Substitutions in a nanobody against a Clostridium DUF2922 domain-containing protein

The target is a DUF2922 domain-containing protein from Clostridium, possibly a single domain of it: MATTTTIVMSFKDPVEKTFKLSVRDVNPEINEDNINALMDNIVANNVIETEYGALASKEKAEVIVKEVTEVNLV

The starting nanobody, numbered sequentially rather than by an antibody scheme, is: QVQLVESGGGLVQAGDSLRVSCAGSGFPFIFFSVGWFRQAPGKEREFVASIDPNGTPNYADSVRGRFTISRDNAESMMYLQMNSLKPEDTAVYYCAAELGLEYVGGARVRNAYWGQGTQVTVSS

Backbone model:
């Protein structure tokens, strides 16, 4: 069984539209404080600049865990 | 304030070992892929090694088997153990961190940080 963890983050841009971005292959032991710090870093350091400007505030975060189990074929 | 600070560079003889370190601060280190690049005078910067957030390493062919990369997420540190050094390993070694982002739409992205570099010199 193989697992991967992705963080899906939603932000508001300067015109109040939602902008989504994801980070794939995150360490599965991350916690809420880690995710908040990541989103704060993305806003504070202008990591993303849209056509309307840099992301203005964090809105939502979701953790997606994908599990893949290979089936033996005979 | 985001910082990547390299240390451990120096002058060594061919065949010697050297360990360089990179300290990250001001960003959530645990989410980043981190790695080493190097640049010799008159050459383009080249990839040396990287290690992803889950500890999976990747190496350039020229260093595979001689260099070992590792990370300590709790201390926000990355290390490169360089064994069997050769004169052609002489370069400025740069620590780098990159956040692997996926998104839809047009945007400019500043997802990578760089250190100032540490000199490694291997004399024959």
């Amino acid at each position: 069984m193989a697992t991967t963890t992705t963080i899906v983050m939603s932000f508001k841009d300067p015109v109040e539209k939602t902008f989504k971005l994801s980070v794939r292959d995150v360490n599965p032991e991350i916690n809420e404080d880690n995710i908040n710090a990541l989103m704060d870093n993305i806003v504070a350091n202008n990591v993303i600049e849209t056509e309307y400007g840099a992301l203005a505030s964090k809105e939502k975060a979701e953790v997606i865990v994908k599990e893949v189990t290979e089936v033996n074929l005979v | 304030q985001v910082q990547l600070v390299e240390s451990g560079g120096g002058l060594v003889q061919a065949g010697d070992s050297l360990r360089v370190s990179c300290a990250g601060s001001g960003f959530p280190f645990i989410f980043f892929s981190v790695g080493w690049f190097r640049q010799a005078p008159g050459k383009e910067r080249e990839f040396v090694a990287s290690i992803d957030p889950n500890g999976t390493p990747n190496y350039a062919d020229s260093v595979r088997g001689r260099f070992t990369i590792s990370r300590d997420n709790a201390e926000s540190m990355m290390y490169l153990q360089m064994n069997s050094l050769k004169p052609e390993d002489t370069a400025v070694y740069y620590c780098a961190a990159e956040l692997g982002l996926e998104y839809v739409g047009g945007a400019r992205v500043r997802n990578a940080y760089w250190g100032q570099g540490t000199q490694v010199t291997v004399s024959s």

All structures and effects described here are computational predictions, judged at the interface, and none has been measured.

The first step, G26S in CDR1, leaves predicted affinity about the same. The glycine only grazes target N41, whereas the serine's backbone forms a hydrogen bond to it. Nearby, binder P28 trades its packing on N41 for target A37, so contacts appear to be redistributed with no net benefit. The parent sequence, meaning the best design so far, stays as it is.

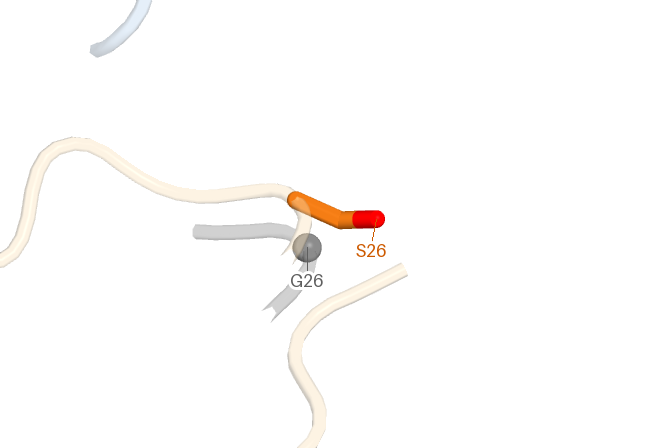
G26S, with no target residue near enough to draw; close-ups show the old side chain in gray, the new one in orange and target residues in blue. These views use one predicted model apiece and draw its polar contacts as dashes; the discussion ignores those that don't recur across predictions.

G106S+N111R, both in CDR3, is predicted to destabilize the complex. G106 lightly touches target T50 and E51, and N111 target V47, but neither replacement keeps a steady contact. Binder Y103 also loses its packing on target F19. Either substitution could be responsible, and both are dropped.

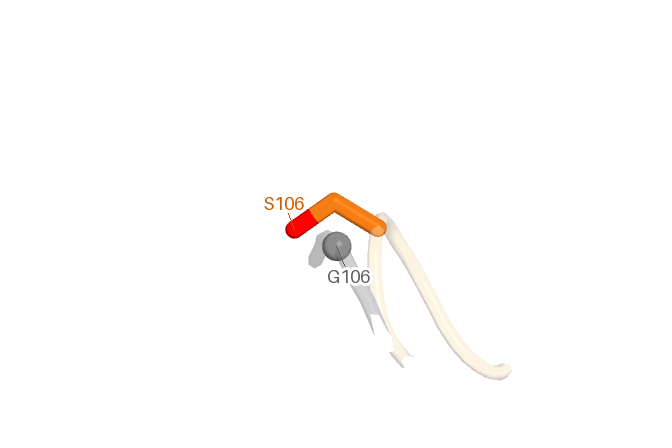
G106S, with no target residue close enough to be shown.

With P28D in CDR1, predicted binding is weaker. The proline packs against L38 and N41 on a target helix, and the aspartate gives this up for a hydrogen bond to target N34. That bond probably cannot repay the lost packing and the cost of placing a charge near a leucine. Proline stays.

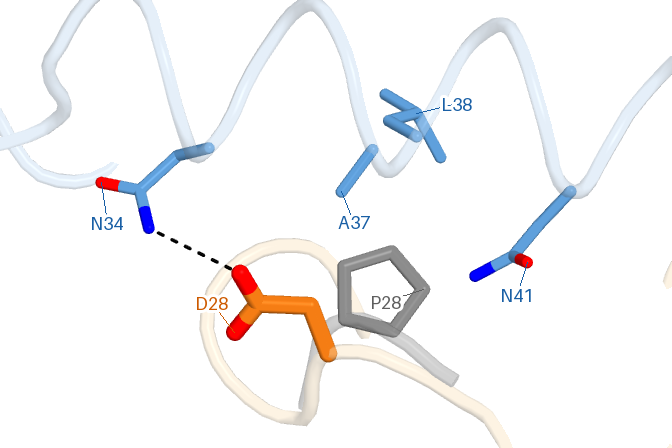
P28D beside target N34, A37, L38 and N41.

E102Y+R110L, in CDR3, ranks level with the parent sequence. Y102 loses the glutamate's salt bridge to target R24 but still packs on it, and L110 loses the arginine's hydrogen bond to the backbone of target N46. Both keep their backbone-to-backbone hydrogen bonds, to target S22 and V47 respectively. This suggests that the main chain matters more here than the charges, although the effects could offset each other. The pair is not adopted.

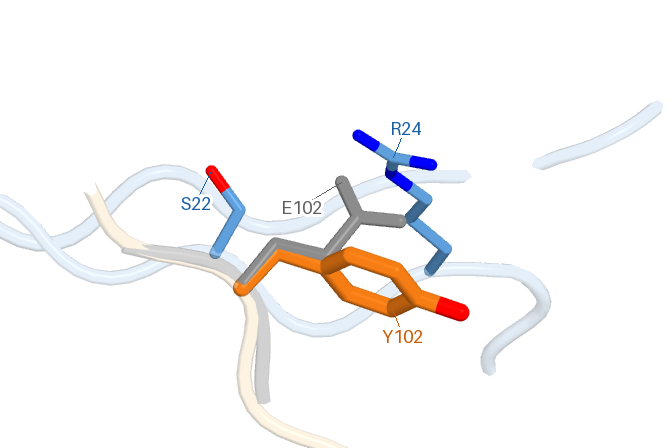
E102Y with target S22 and R24.

F31L in CDR1 lowers predicted affinity. The phenylalanine sits in a largely hydrophobic patch formed by target V26, I30, N34, I35 and L38. Leucine keeps most of these neighbors and reaches target I7, but loses I35. The larger, flat ring probably fills the space better, and it is retained.

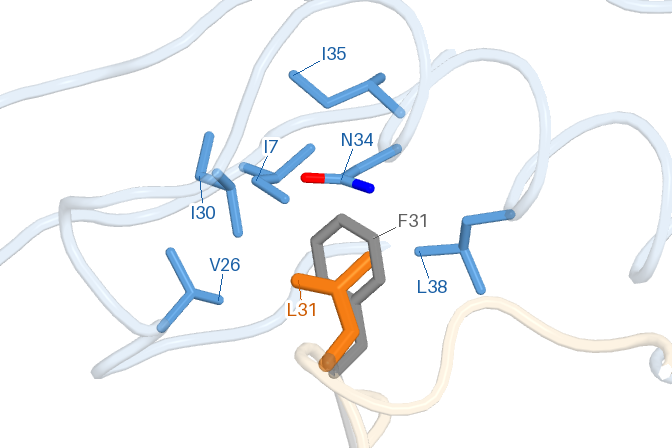
F31L among target I7, V26, I30, N34, I35 and L38.

F31D ranks far lower than the parent sequence. The complex can no longer be modelled with confidence, so no new contacts can be described. Burying a carboxylate among the target's valine, isoleucine and leucine side chains would strip it of water with little in return, a likely reason why it fares worse than leucine. It is discarded.

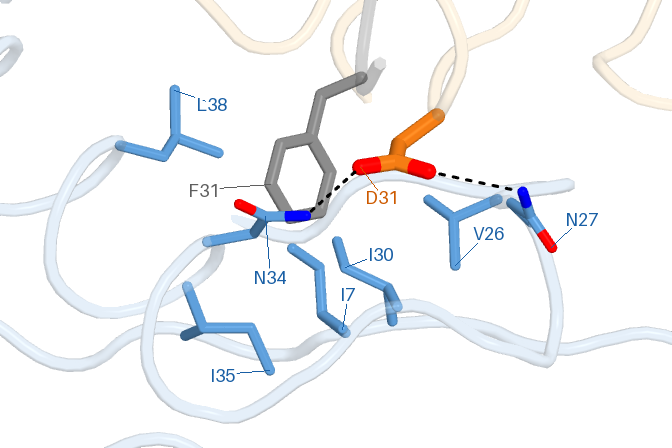
F31D with target I7, V26, N27, I30, N34, I35 and L38.

P53A+G100S, spanning CDR2 and CDR3, is predicted to stabilize the complex. P53 only brushes target D25 and N27, while the backbone of A53 forms a hydrogen bond to N27. Unlike proline, alanine has an amide hydrogen to donate, which may allow this bond. S100, like the glycine before it, lies loosely by target S22 and V23, and its neighbor L101 now packs on target I48. The contributions cannot be separated, and both substitutions enter the parent sequence.

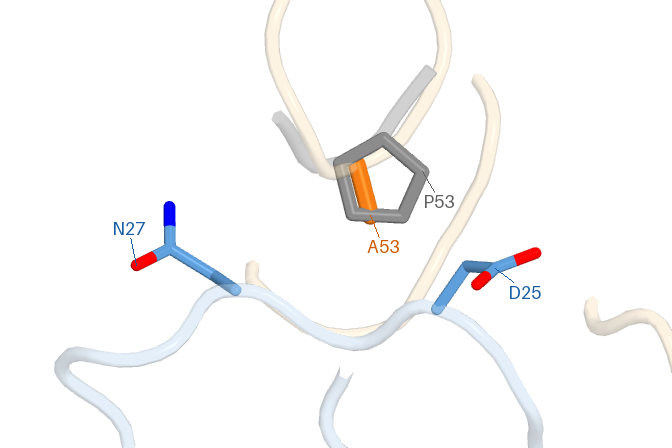
P53A next to target D25 and N27.

For F27Y in CDR1, predicted binding is much weaker. The phenylalanine hardly meets target N41, whereas tyrosine packs on target L38, N41 and V47. However, binder L99 loses its packing on target V23 and L38, and binder P28 loses N41. The tyrosine seems to make its contacts at the expense of neighboring residues, and it is not kept.

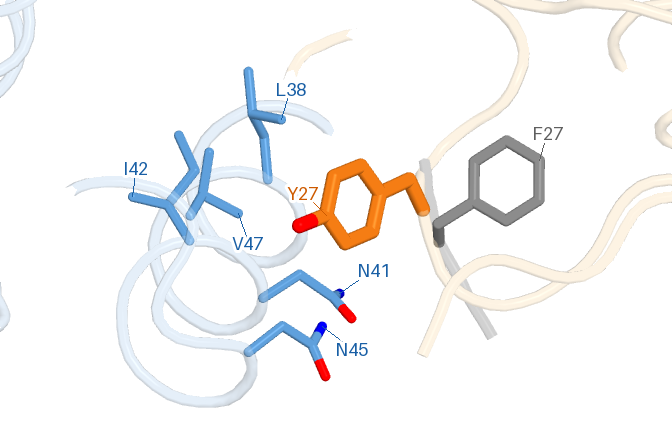
F27Y with target L38, N41, I42, N45 and V47.

Predicted affinity falls sharply with L101N in CDR3. The leucine packs on target I48, and the asparagine lies against L21 on a target strand instead. Both partners are nonpolar, so the amide probably gives up water without finding hydrogen bonds to replace it. Leucine remains.

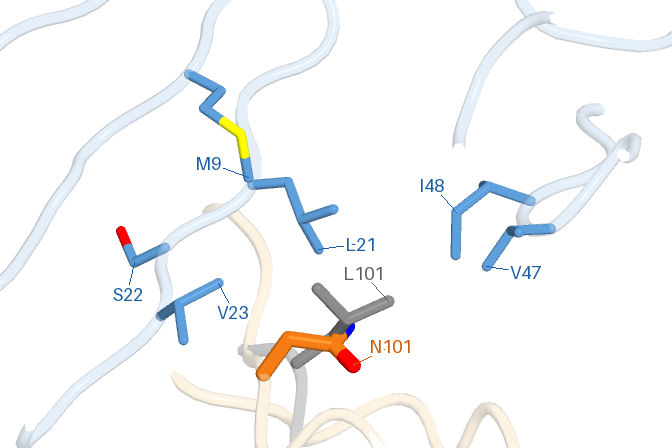
L101N amid target M9, L21, S22, V23, V47 and I48.

F27H is inferior by the score. Histidine packs on target N41 more closely than phenylalanine does, but the binder loses the packing of P28 on N41, L99 on L38 and L101 on I48. As with tyrosine, a more polar ring engages the target more and appears to unsettle the surrounding loops. The parent sequence keeps F27.

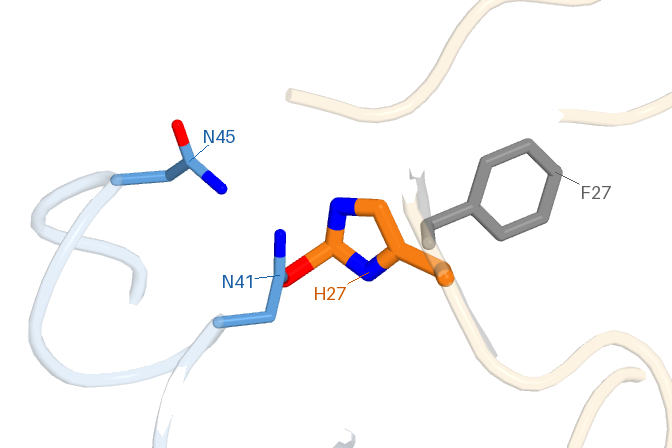
F27H near target N41 and N45.

N54S in CDR2 weakens predicted binding. The asparagine forms a hydrogen bond to the backbone of target D25, which the shorter serine barely reaches. The bond from binder A53 to target N27 disappears too, suggesting that N54 helps hold CDR2 against this target loop. The substitution is set aside.

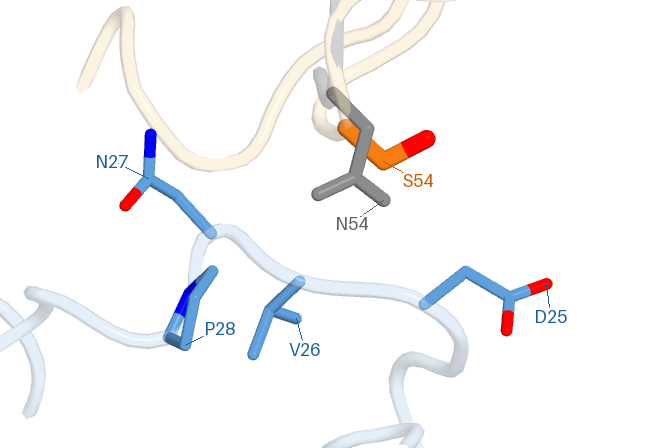
N54S along target D25, V26, N27 and P28.

F31D+Y113H is predicted to destabilize the complex severely. No reliable arrangement of the two proteins emerges. Y113, in CDR3, has only marginal contact with target N41, N45 and V47 in the parent sequence. F31D alone has a similar effect in the earlier background, so the histidine evidently does not rescue it, and its own effect is unknown. Neither is retained.

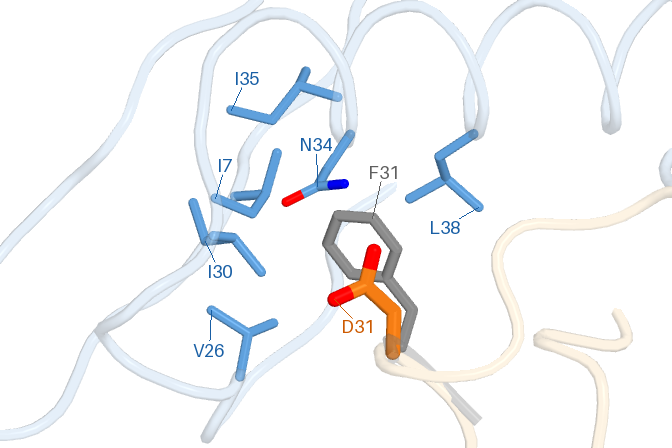
F31D laid onto the earlier design's pose, with target I7, V26, I30, N34, I35 and L38.

V104I in CDR3 makes no appreciable difference to predicted affinity. Valine and isoleucine both just skim target F19, so the extra carbon apparently finds nothing to fill. Valine stays.

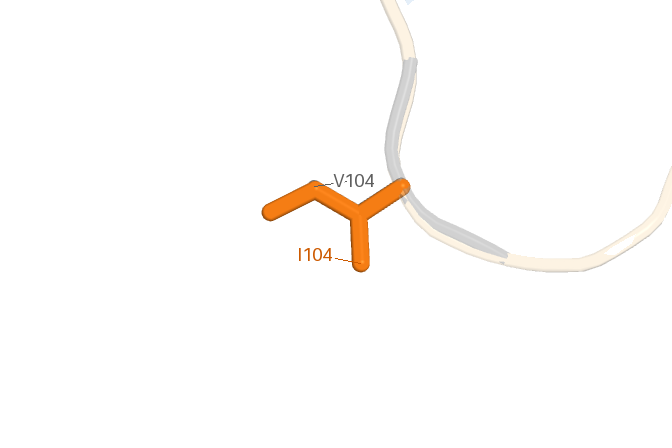
V104I, with no target residue within drawing range.

L99F in CDR3 ranks lower. Leucine packs on both V23 in a target strand and L38 in the helix, while phenylalanine keeps only L38. The rigid ring is probably the wrong shape to span them, despite being hydrophobic. The parent sequence is unchanged.

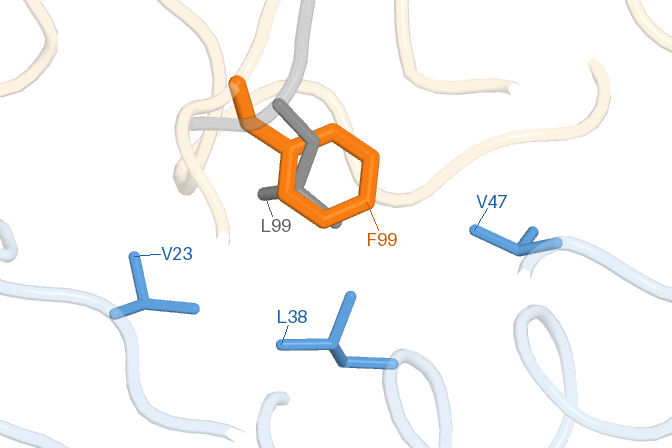
L99F with target V23, L38 and V47.

With N54G+A107S, predicted affinity drops steeply. In CDR3, S107 turns a light contact into a backbone-to-backbone hydrogen bond with target E49. G54, however, loses the bond to target D25, and the binder also loses the A53 bond to N27 and the L101 packing on I48. The CDR2 losses echo N54S and may explain part of the drop, but A107S is not tested alone. Both are discarded.

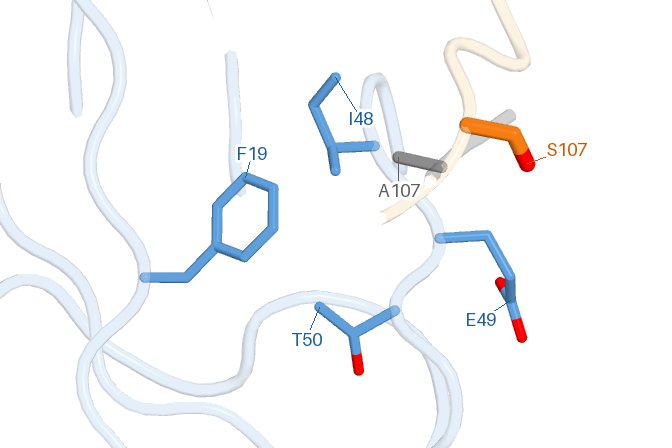
A107S beside target F19, I48, E49 and T50.

T56R in CDR2 raises predicted affinity. Threonine has no steady contact with the target, whereas the long, positively charged arginine reaches target D25 and forms a salt bridge. No other contact changes, so the gain probably comes from engaging this acidic side chain without disturbing the rest of the site. R56 joins the parent sequence.

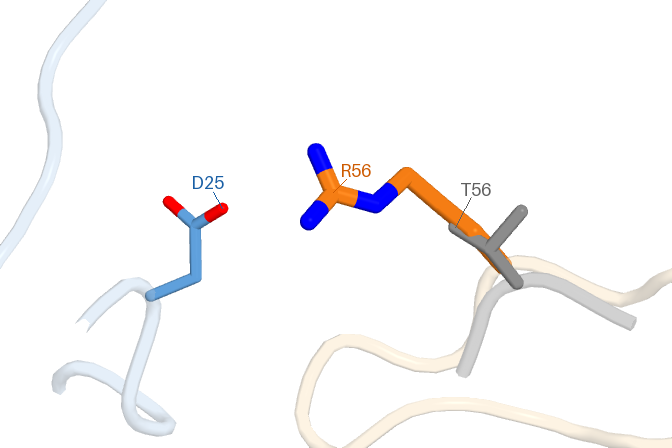
T56R with target D25.

S100P in CDR3 leaves the predicted stability of the complex essentially unchanged. Serine only skirts target S22, V23 and R24, while proline packs on V23 and R24 and makes a backbone-to-backbone hydrogen bond with R24. Binder L101 and A107 gain packing as well, though Y103 loses target I48. The contacts do not explain why this brings no benefit. Serine is kept.

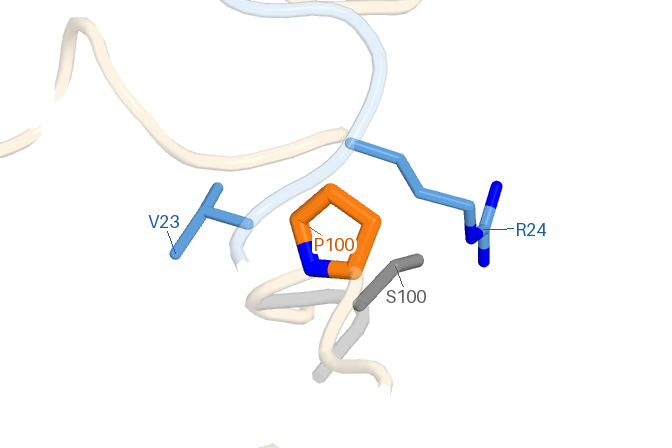
S100P against target V23 and R24.

P28V is superior by the score. Valine keeps the proline's packing on target L38 and exchanges the polar N41 for the nonpolar A37, although binder Y103 loses target I48. Taken with the aspartate result, this suggests that the helix surface suits a compact hydrophobic side chain. V28 is carried forward.

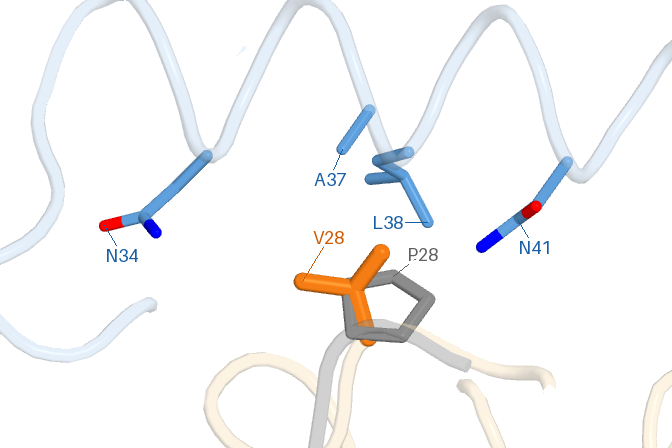
P28V with target N34, A37, L38 and N41.

G106N gives about the same predicted binding as the parent sequence. Asparagine, like glycine, makes only glancing contact with target T50 and E51. Binder A107 gains packing on target F19 while binder R110 loses a hydrogen bond to the backbone of target N45, changes that may cancel. The substitution is not adopted.

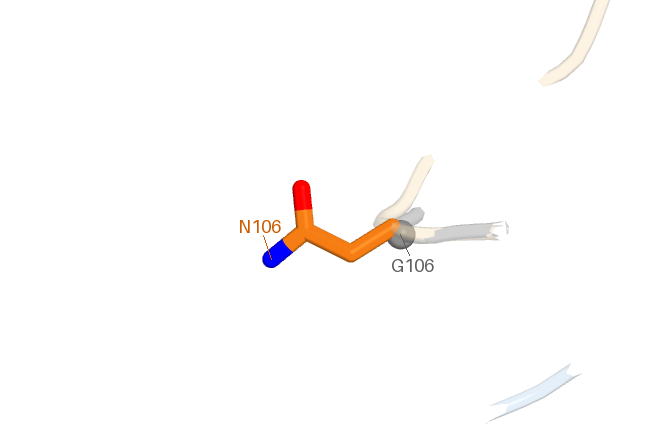
G106N, with no target residue near enough to appear.

The best design carries P28V+P53A+T56R+G100S. It ranks far higher than the starting nanobody, and its interface is predicted with confidence: QVQLVESGGGLVQAGDSLRVSCAGSGFVFIFFSVGWFRQAPGKEREFVASIDANGRPNYADSVRGRFTISRDNAESMMYLQMNSLKPEDTAVYYCAAELSLEYVGGARVRNAYWGQGTQVTVSS

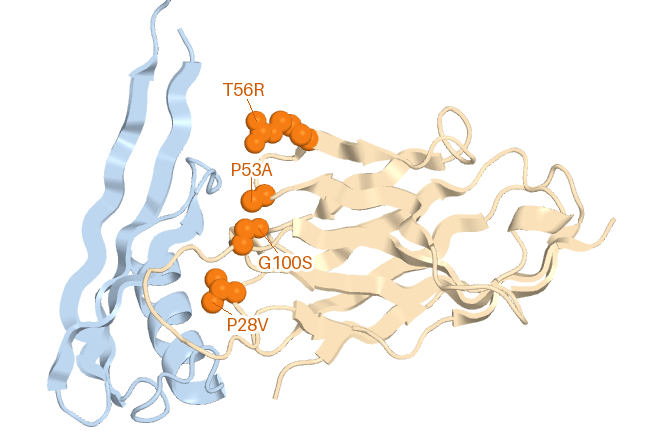
The final complex, with the target in pale blue, the binder in pale orange and side chains that differ from the start as orange spheres.

Against this target, the predictions favor a hydrophobic CDR1 on the helix and adjoining loop. Binder F31 fills the patch around target V26, I30, I35 and L38 better than leucine and far better than aspartate. Position 28 prefers valine to proline, and proline to aspartate, while position 27 does better with phenylalanine than with tyrosine or histidine.

In CDR2, they favor polar contacts with the target's D25 to N27 loop, made by asparagine at 54 and the backbone of A53, which is only tested together with S100. Arginine at 56 is also favored, though its salt bridge to D25 is not among the final model's steady contacts and should be treated as uncertain.

In CDR3, they favor leucine at 99 and 101. Binder Y103 packs on target F19 and L21, and V109 on I48, though neither is varied. The backbones of binder E102, R108 and R110 pair with target S22, E49 and V47, and the side chains at 102 and 110 appear replaceable, at least together. The substitutions tried at the peripheral positions 26, 104 and 106 bring no gain. The predictions weigh against charged or polar groups in the hydrophobic patches, against shortening N54, and against new contacts made at the cost of neighboring packing.